Nanobody mutations against an archaeal GCN5-related N-acetyltransferase

A proline, set between a leucine and a glycine in a surface loop, is the landmark of this site on an archaeal GCN5-related N-acetyltransferase. Nearby helices supply tyrosines, methionines and a pair of glutamates. Every structure and binding effect described here is calculated, and none has been measured.

Target sequence: MTLLKAERKDAAEISAMSCRMMHETYDGLLPGGAEETEYYCGRFATREAYEAMFDDHYVFWYIRDGDETVGFCAARVEGTMFQINKM

Starting nanobody (VHH): QVQLVESGGGLVQAGGSLRLSCAASGFSVKDNLMAWYRQAPGKQRELVAAILMRGPLQYADFVKGRFTISRGNAKNTVYLQMNSLSVEDTAVYYCATFIPILPGIPEAYWGQGTQVTVSS

Co-folded model of the target and the binder:
């Protein structure tokens, strides 16, 4: 597996990928099912939310397995601190 | 840090009532989805009741009007009033929430559970 650096213009694709993974994980668990999952997506995992993260010192990478993107990860740089978040 | 602590379980006769409480810390119950689940021995954990982030209350079909979920926002607590209990309601009851944490998916947080035992 390899990492491919993502750019701010990729925020819509990252949002779509995040929402697809939320549906896969939570449609059978989250109360309200797919409609509630979609509400989380439309409120929290929007293109605009990910754009704001790029503007707030987050760096994103696609996780590649051959020609397939299988996920993404992110890290936030805060002065001398490095914070890692991944999906 | 997010923490959920259930209380109010115990032994009760069939036809009786119990009120479960879920004290939350590290987040506000009024701003988040809150739910009760239960798990009986040998069975999968199942939804009992929820207050959806979209607004509606949701109850499992087996509740049949017997249970009521509610919030005490001043106490940052969620309740489950359970009436007309039967042996089939015997289970460990869990409070849960699902909190969005970008860039990831919402994280599920669970309490330790409280045992409800209904005797005939």
């Amino acid at each position: 597996m390899t990492l491919l650096k993502a750019e701010r213009k990729d925020a819509a694709e990252i949002s779509a990928m995040s929402c697809r993974m939320m549906h896969e994980t939570y449609d059978g668990l989250l109360p309200g099912g797919a409609e509630e999952t979609e509400y989380y997506c439309g409120r929290f995992a929007t293109r605009e939310a990910y754009e704001a993260m790029f503007d707030d010192h987050y760096v994103f990478w696609y996780i590649r397995d051959g020609d397939e993107t299988v996920g993404f990860c992110a890290a936030r740089v805060e002065g001398t601190m490095f914070q890692i978040n991944k999906m | 840090q997010v923490q959920l602590v259930e209380s109010g379980g115990g032994l009760v006769q069939a036809g009786g009532s119990l009120r479960l409480s879920c004290a939350a810390s590290g987040f506000s119950v009024k701003d988040n989805l809150m739910a009760w689940y239960r798990q009986a021995p040998g069975k999968q954990r199942e939804l009992v009741a929820a207050i959806l982030m979209r607004g509606p209350l949701q109850y499992a079909d087996f509740v049949k009007g017997r249970f009521t979920i509610s919030r005490g926002n001043a106490k940052n607590t969620v309740y489950l009033q359970m009436n007309s209990l039967s042996v089939e309601d015997t289970a460990v009851y869990y409070c849960a929430t699902f909190i969005p944490i970008l860039p990831g998916i919402p994280e599920a947080y669970w309490g330790q559970g409280t045992q409800v035992t209904v005797s005939s």

Residues are numbered sequentially along each chain, without an antibody numbering scheme. In the starting model, binder Leu33, Leu47, Ala50, Leu52 and Phe98 surround that proline, target Pro31. The binder's CDR2 loop brings Arg54 to target Glu35 and Glu36, and Met53 to target Tyr39, Tyr40 and Phe44. Its CDR3 loop spreads over a largely hydrophobic surface that includes target Met22, Tyr26, Tyr50 and Met53. Each candidate is made from, and compared with, the parent sequence, meaning the best design so far.

1. What does L33F do in CDR1? It is predicted to impair binding, so the parent sequence stands. Binder Leu33 rests against target Leu30, Pro31 and Glu36, whereas the phenylalanine candidate cannot be placed reliably on the target. A rigid ring may fit this space poorly, but there are no new contacts to confirm that.

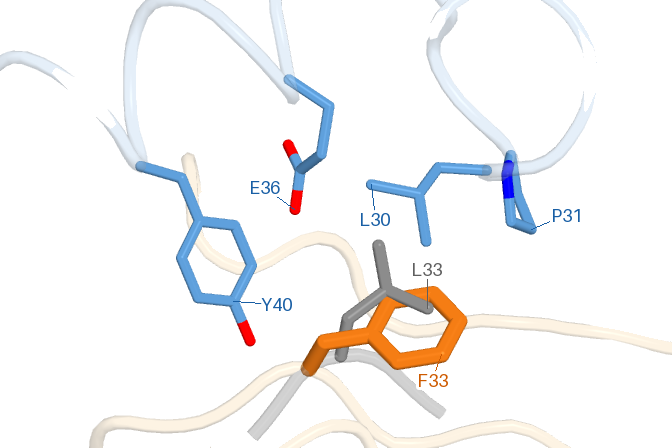
L33F is shown with the old side chain in gray, the new one in orange, and target Leu30, Pro31, Glu36 and Tyr40 in blue. Here and below, any dashes link polar atoms that lie close in one sampled model; the text counts only contacts that most of the models share.

2. How does M53V fare in CDR2? This mutation is expected to hurt and is dropped. Binder Met53 lies against target Tyr39, Tyr40 and Phe44 while its backbone hydrogen-bonds to Glu36. The valine candidate yields no dependable arrangement of the complex. Plausibly, a short, branched side chain cannot follow the aromatic surface as flexible methionine does.

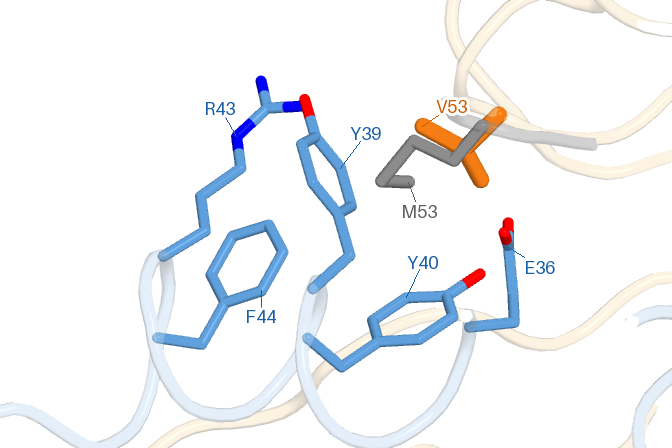
M53V is shown with target Glu36, Tyr39, Tyr40, Arg43 and Phe44.

3. What follows from S28A in CDR1? Binding is predicted to improve, and this candidate becomes the parent sequence. Neither serine nor alanine keeps a lasting contact with the target, although the backbone of binder Arg54 gains a hydrogen bond to target Glu36. Removing the hydroxyl may act indirectly, perhaps through the shape of the loop.

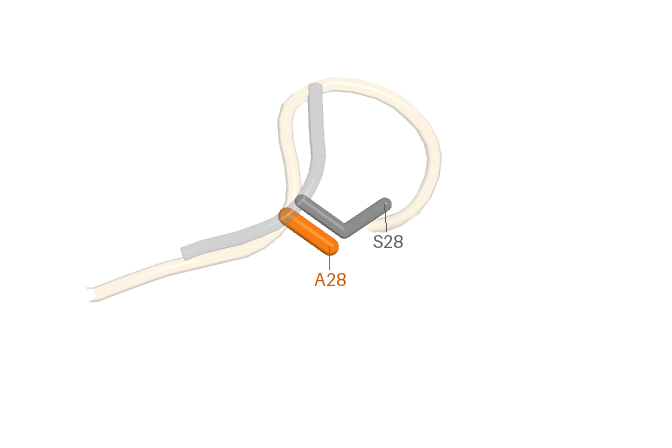
S28A is shown with no target residue close enough to draw.

4. Does G104V in CDR3 make a difference? Predicted binding is about the same, so glycine stays. Binder Gly104 only grazes target Ser18, Met22 and Tyr50, and valine instead brushes target Met87. Exchanging one marginal association for another appears to matter little.

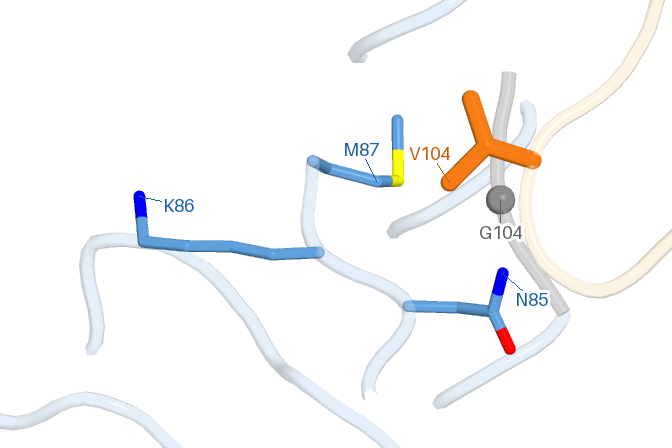
G104V is shown near target Asn85, Lys86 and Met87.

5. What is the effect of P56N in CDR2? It is expected to help and is carried forward. Neither residue holds a steady contact with the target. Nearby, binder Arg54 loses its close packing with target Glu35 and Glu36, along with its recently gained backbone hydrogen bond. These contacts do not explain the improvement, though replacing rigid proline might let the loop settle differently.

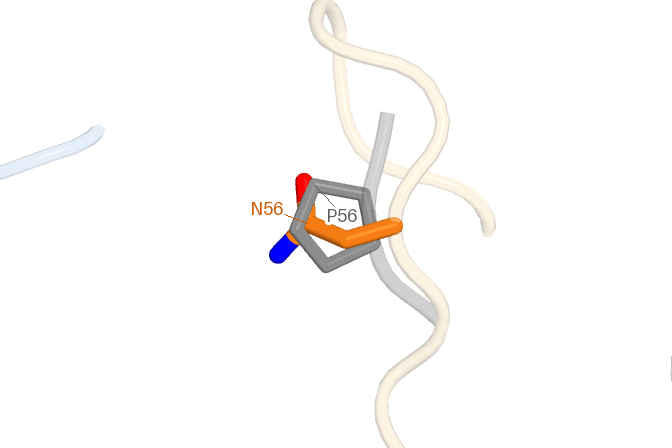
P56N is shown without target residues, as none lies near enough.

6. What happens with M53L in CDR2? The mutation is predicted to impair binding severely, and methionine remains. Leucine preserves the backbone hydrogen bond to target Glu36 and the contacts with Tyr39 and Tyr40, but it stops packing against Glu36 and Phe44 and meets Arg43 instead. Binder Arg54 regains contact with target Glu35, while binder Ile105 leaves target Tyr26. Taken with the valine result, this suggests that the aromatic patch suits a long, unbranched side chain.

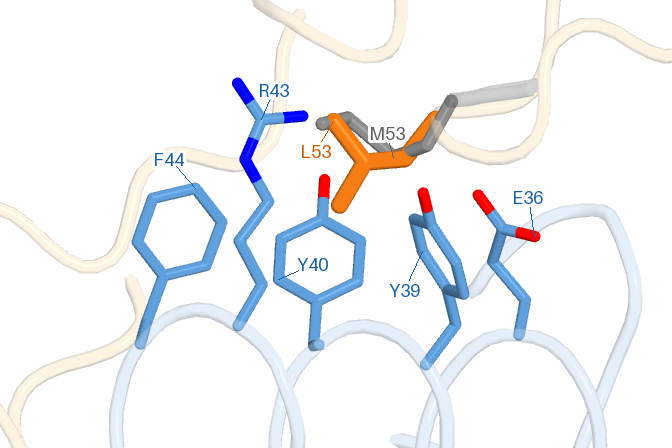
M53L is shown beside target Glu36, Tyr39, Tyr40, Arg43 and Phe44.

7. How does the design respond to L52K in CDR2? Lysine is expected to help, and it joins the parent sequence. Like leucine, it touches target Pro31 and Glu36, and binder Gln58 now reaches target Pro31 as well. Lysine's hydrocarbon stem can stand in for leucine while its positive tip probably complements the acidic surroundings, although no salt bridge from it appears in the model.

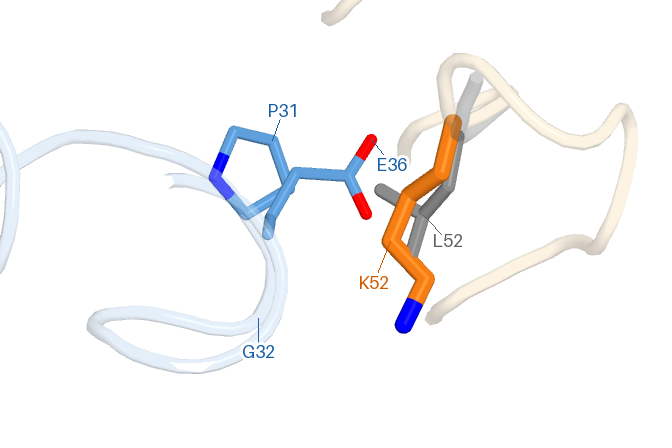
L52K is shown with target Pro31, Gly32 and Glu36.

8. What comes of A50F in CDR2? It is expected to hurt badly and is discarded. Alanine touches target Pro31, while phenylalanine touches both Pro31 and Gly32, and the nanobody shifts position. Binder Tyr37 loses its hydrogen bond and packing with target Leu29, and binder Lys52 leaves target Pro31. New contacts link binder Asp31 and Met53 to target Arg43, and binder Phe98 to target Pro31. The likely problem is that the ring takes up room the target's loop needs.

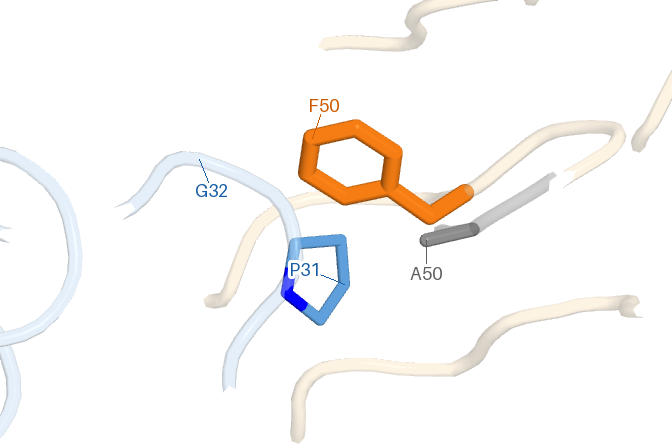
A50F is shown next to target Pro31 and Gly32.

9. Where does P103T in CDR3 lead? Threonine is predicted to impair binding, so proline is retained. In the parent sequence, binder Pro103 nestles among target Met53, Phe60, Ala74, Gln83 and Asn85. Threonine keeps the backbone hydrogen bond to target Tyr50 but otherwise lies only against Phe72, and neighboring binder Leu102 loses target Ala45, Tyr50 and Met53. The proline ring may provide both a nonpolar surface and a bend that positions its neighbor.

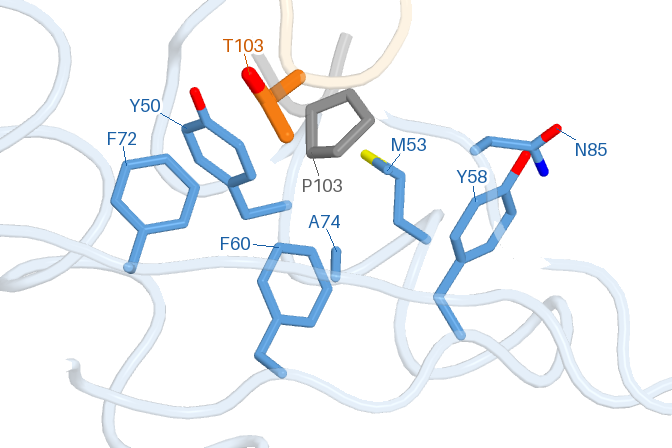
P103T is shown among target Tyr50, Met53, Tyr58, Phe60, Phe72, Ala74 and Asn85.

10. What does L102F bring to CDR3? This candidate is expected to hurt binding and is set aside. Leucine contacts target Ala45, Tyr50 and Met53, whereas phenylalanine contacts Met53, Tyr58 and Ala74. Binder Pro103 and Ile105 both pick up target Phe72, but the former loses Ala74 and the latter loses Thr25 and Tyr26. The ring seems to draw the loop into a less favorable arrangement.

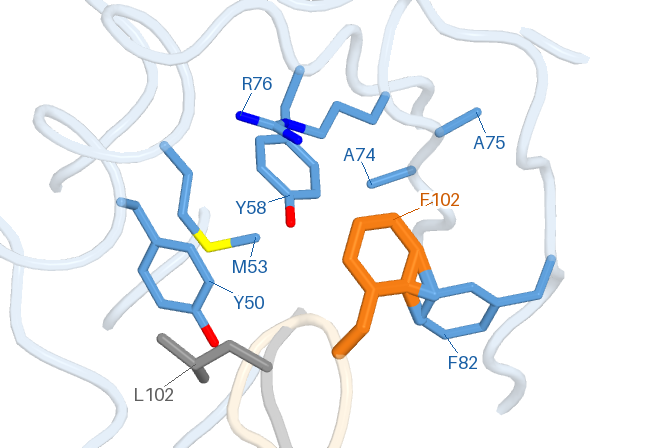
L102F is shown with target residues including Tyr50, Met53, Tyr58 and Ala74.

11. How does R54S in CDR2 turn out? It is predicted to impair binding greatly, and arginine stays. Binder Arg54 forms a salt bridge with target Glu36 and leans on Tyr39. Serine maintains the tyrosine contact but is short and uncharged. With no other contacts changing, the missing charge pair is the most likely cause.

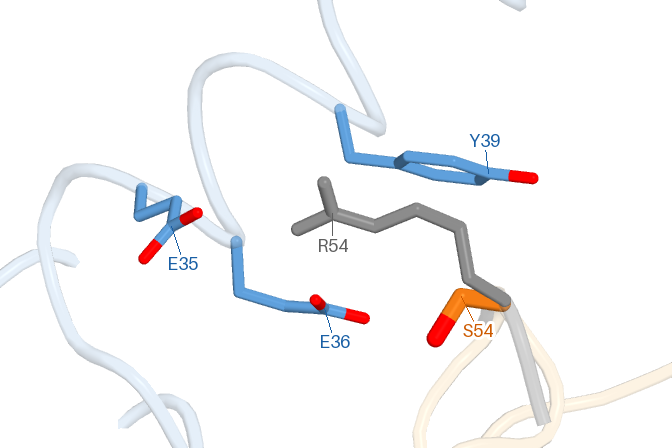
R54S is shown alongside target Glu35, Glu36 and Tyr39.

12. What about L102V in CDR3? Valine is expected to hurt, leaving the parent sequence unchanged. Of leucine's partners, target Ala45, Tyr50 and Met53, the shorter side chain retains only Met53. Since larger phenylalanine also fares worse, leucine's particular length and shape probably matter more than hydrophobicity alone.

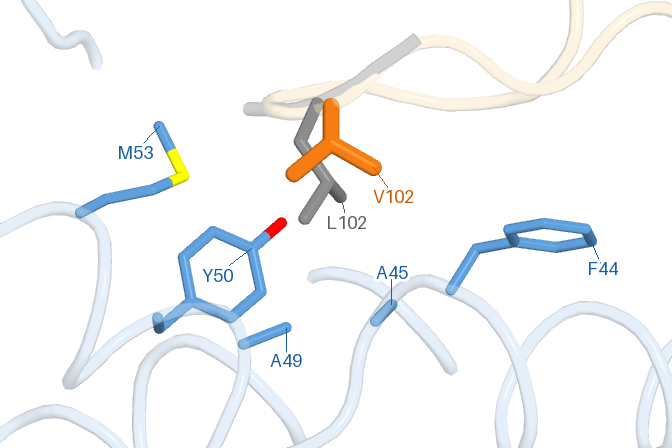
L102V is shown with target Phe44, Ala45, Ala49, Tyr50 and Met53.

13. What is the result of L33H in CDR1? Histidine is predicted to impair binding sharply and is not kept. Binder Leu33 sits against target Pro31 and Glu36 in the current parent sequence, but with histidine the model gives no trustworthy placement. The cause is therefore uncertain. Both rings tried here fare worse than leucine, and histidine's polarity may add to a mismatch in shape.

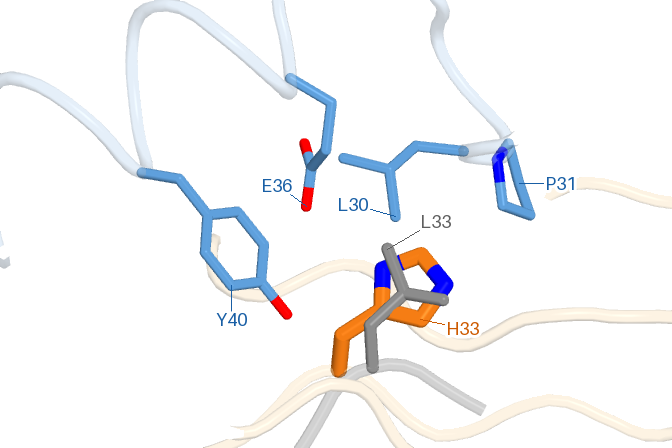
L33H is shown near target Leu30, Pro31, Glu36 and Tyr40.

14. How does F98Y in CDR3 compare? The added hydroxyl is expected to hurt, so phenylalanine remains. Binder Phe98 contacts target Tyr26, Leu29, Leu30 and Tyr40. Tyrosine keeps only the Leu30 contact and the backbone hydrogen bond to Tyr40, while binder Tyr37 and Trp110 both stop packing against target Leu29. A polar group may be hard to accommodate in this hydrophobic cluster.

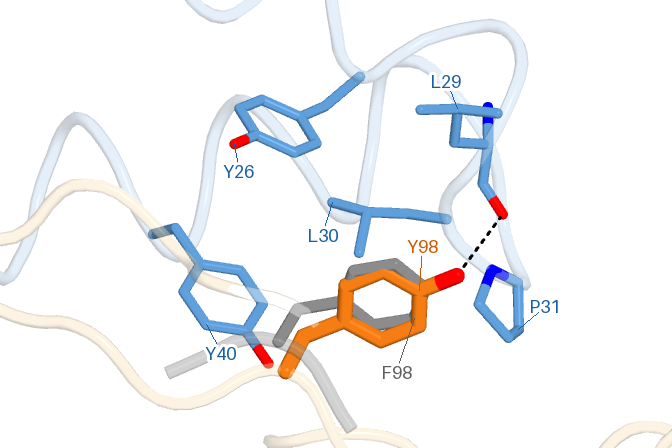
F98Y is shown among target Tyr26, Leu29, Leu30, Pro31 and Tyr40.

15. What does P106L change in CDR3? It is predicted to improve binding and enters the parent sequence. Leucine retains proline's contacts with target Met22, Tyr26 and Tyr40, keeps the backbone hydrogen bond to Tyr26, and extends to Leu30. Binder Pro103 gains packing with target Ala49 and Tyr50. In exchange, binder Tyr37 and Phe98 no longer lie against target Leu29, and Phe98 also leaves target Tyr26. Fuller coverage of the hydrophobic patch appears to outweigh those losses.

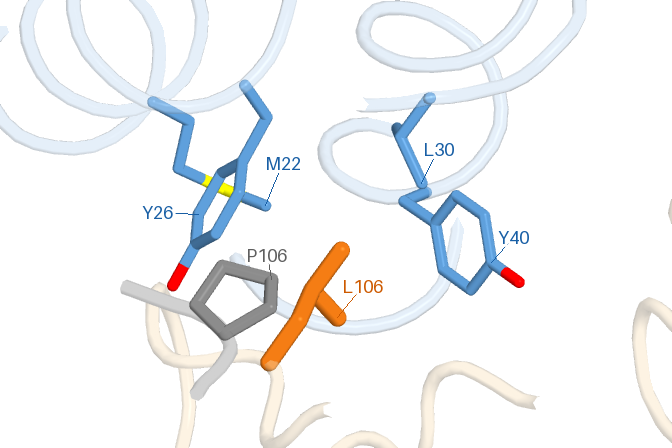
P106L is shown with target Met22, Tyr26, Leu30 and Tyr40.

16. What effect does Q58L have in CDR2? Expected binding is essentially unchanged, so the parent sequence keeps glutamine. Both residues touch target Pro31, but leucine cannot reproduce glutamine's hydrogen bond to the backbone of Gly32. Binder Phe98, Leu102 and Ile105 gain contacts with target Pro31, Phe82 and Ile84, respectively, which may offset the lost bond.

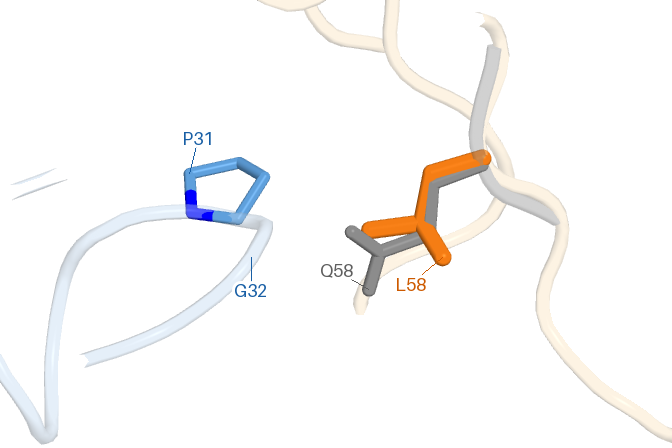
Q58L is shown beside target Pro31 and Gly32.

The best design overall carries S28A/L52K/P56N/P106L. It is predicted to bind far better than the starting nanobody, and its interface is modelled with confidence.

Final sequence: QVQLVESGGGLVQAGGSLRLSCAASGFAVKDNLMAWYRQAPGKQRELVAAIKMRGNLQYADFVKGRFTISRGNAKNTVYLQMNSLSVEDTAVYYCATFIPILPGILEAYWGQGTQVTVSS

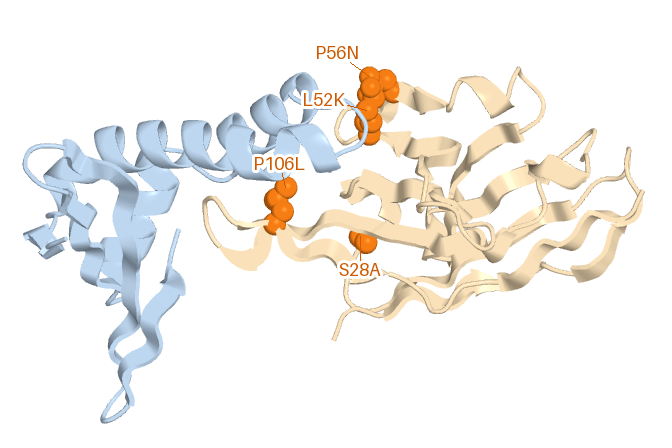
The whole final complex is shown with the target in pale blue, the binder in pale orange and the side chains of S28A/L52K/P56N/P106L as orange spheres.

The predictions favor a binder that cradles target Pro31 without crowding it, using leucines at binder positions 33 and 47 and a small alanine at 50. Facing target Glu35 and Glu36, they favor positive charge: binder Arg54 forms salt bridges with both in the final model, with Lys52 alongside. The aromatic patch of target Tyr39, Tyr40 and Phe44 is best served by flexible methionine at binder position 53.

In CDR3, the preference is for nonpolar side chains of particular shapes: phenylalanine at 98, proline at 103 and leucine at 106, whose backbones hydrogen-bond to target Tyr40, Tyr50 and Tyr26, respectively. Leucine is also preferred at binder position 102, although it is not among the final model's contacts, and Ala28 and Asn56 are expected to help from outside the interface. On the binder, the predictions argue against rings at 33, 50 and 102, branched replacements at 53, a shorter side chain at 102, hydroxyl-bearing replacements at 98 and 103, and loss of the charge at 54.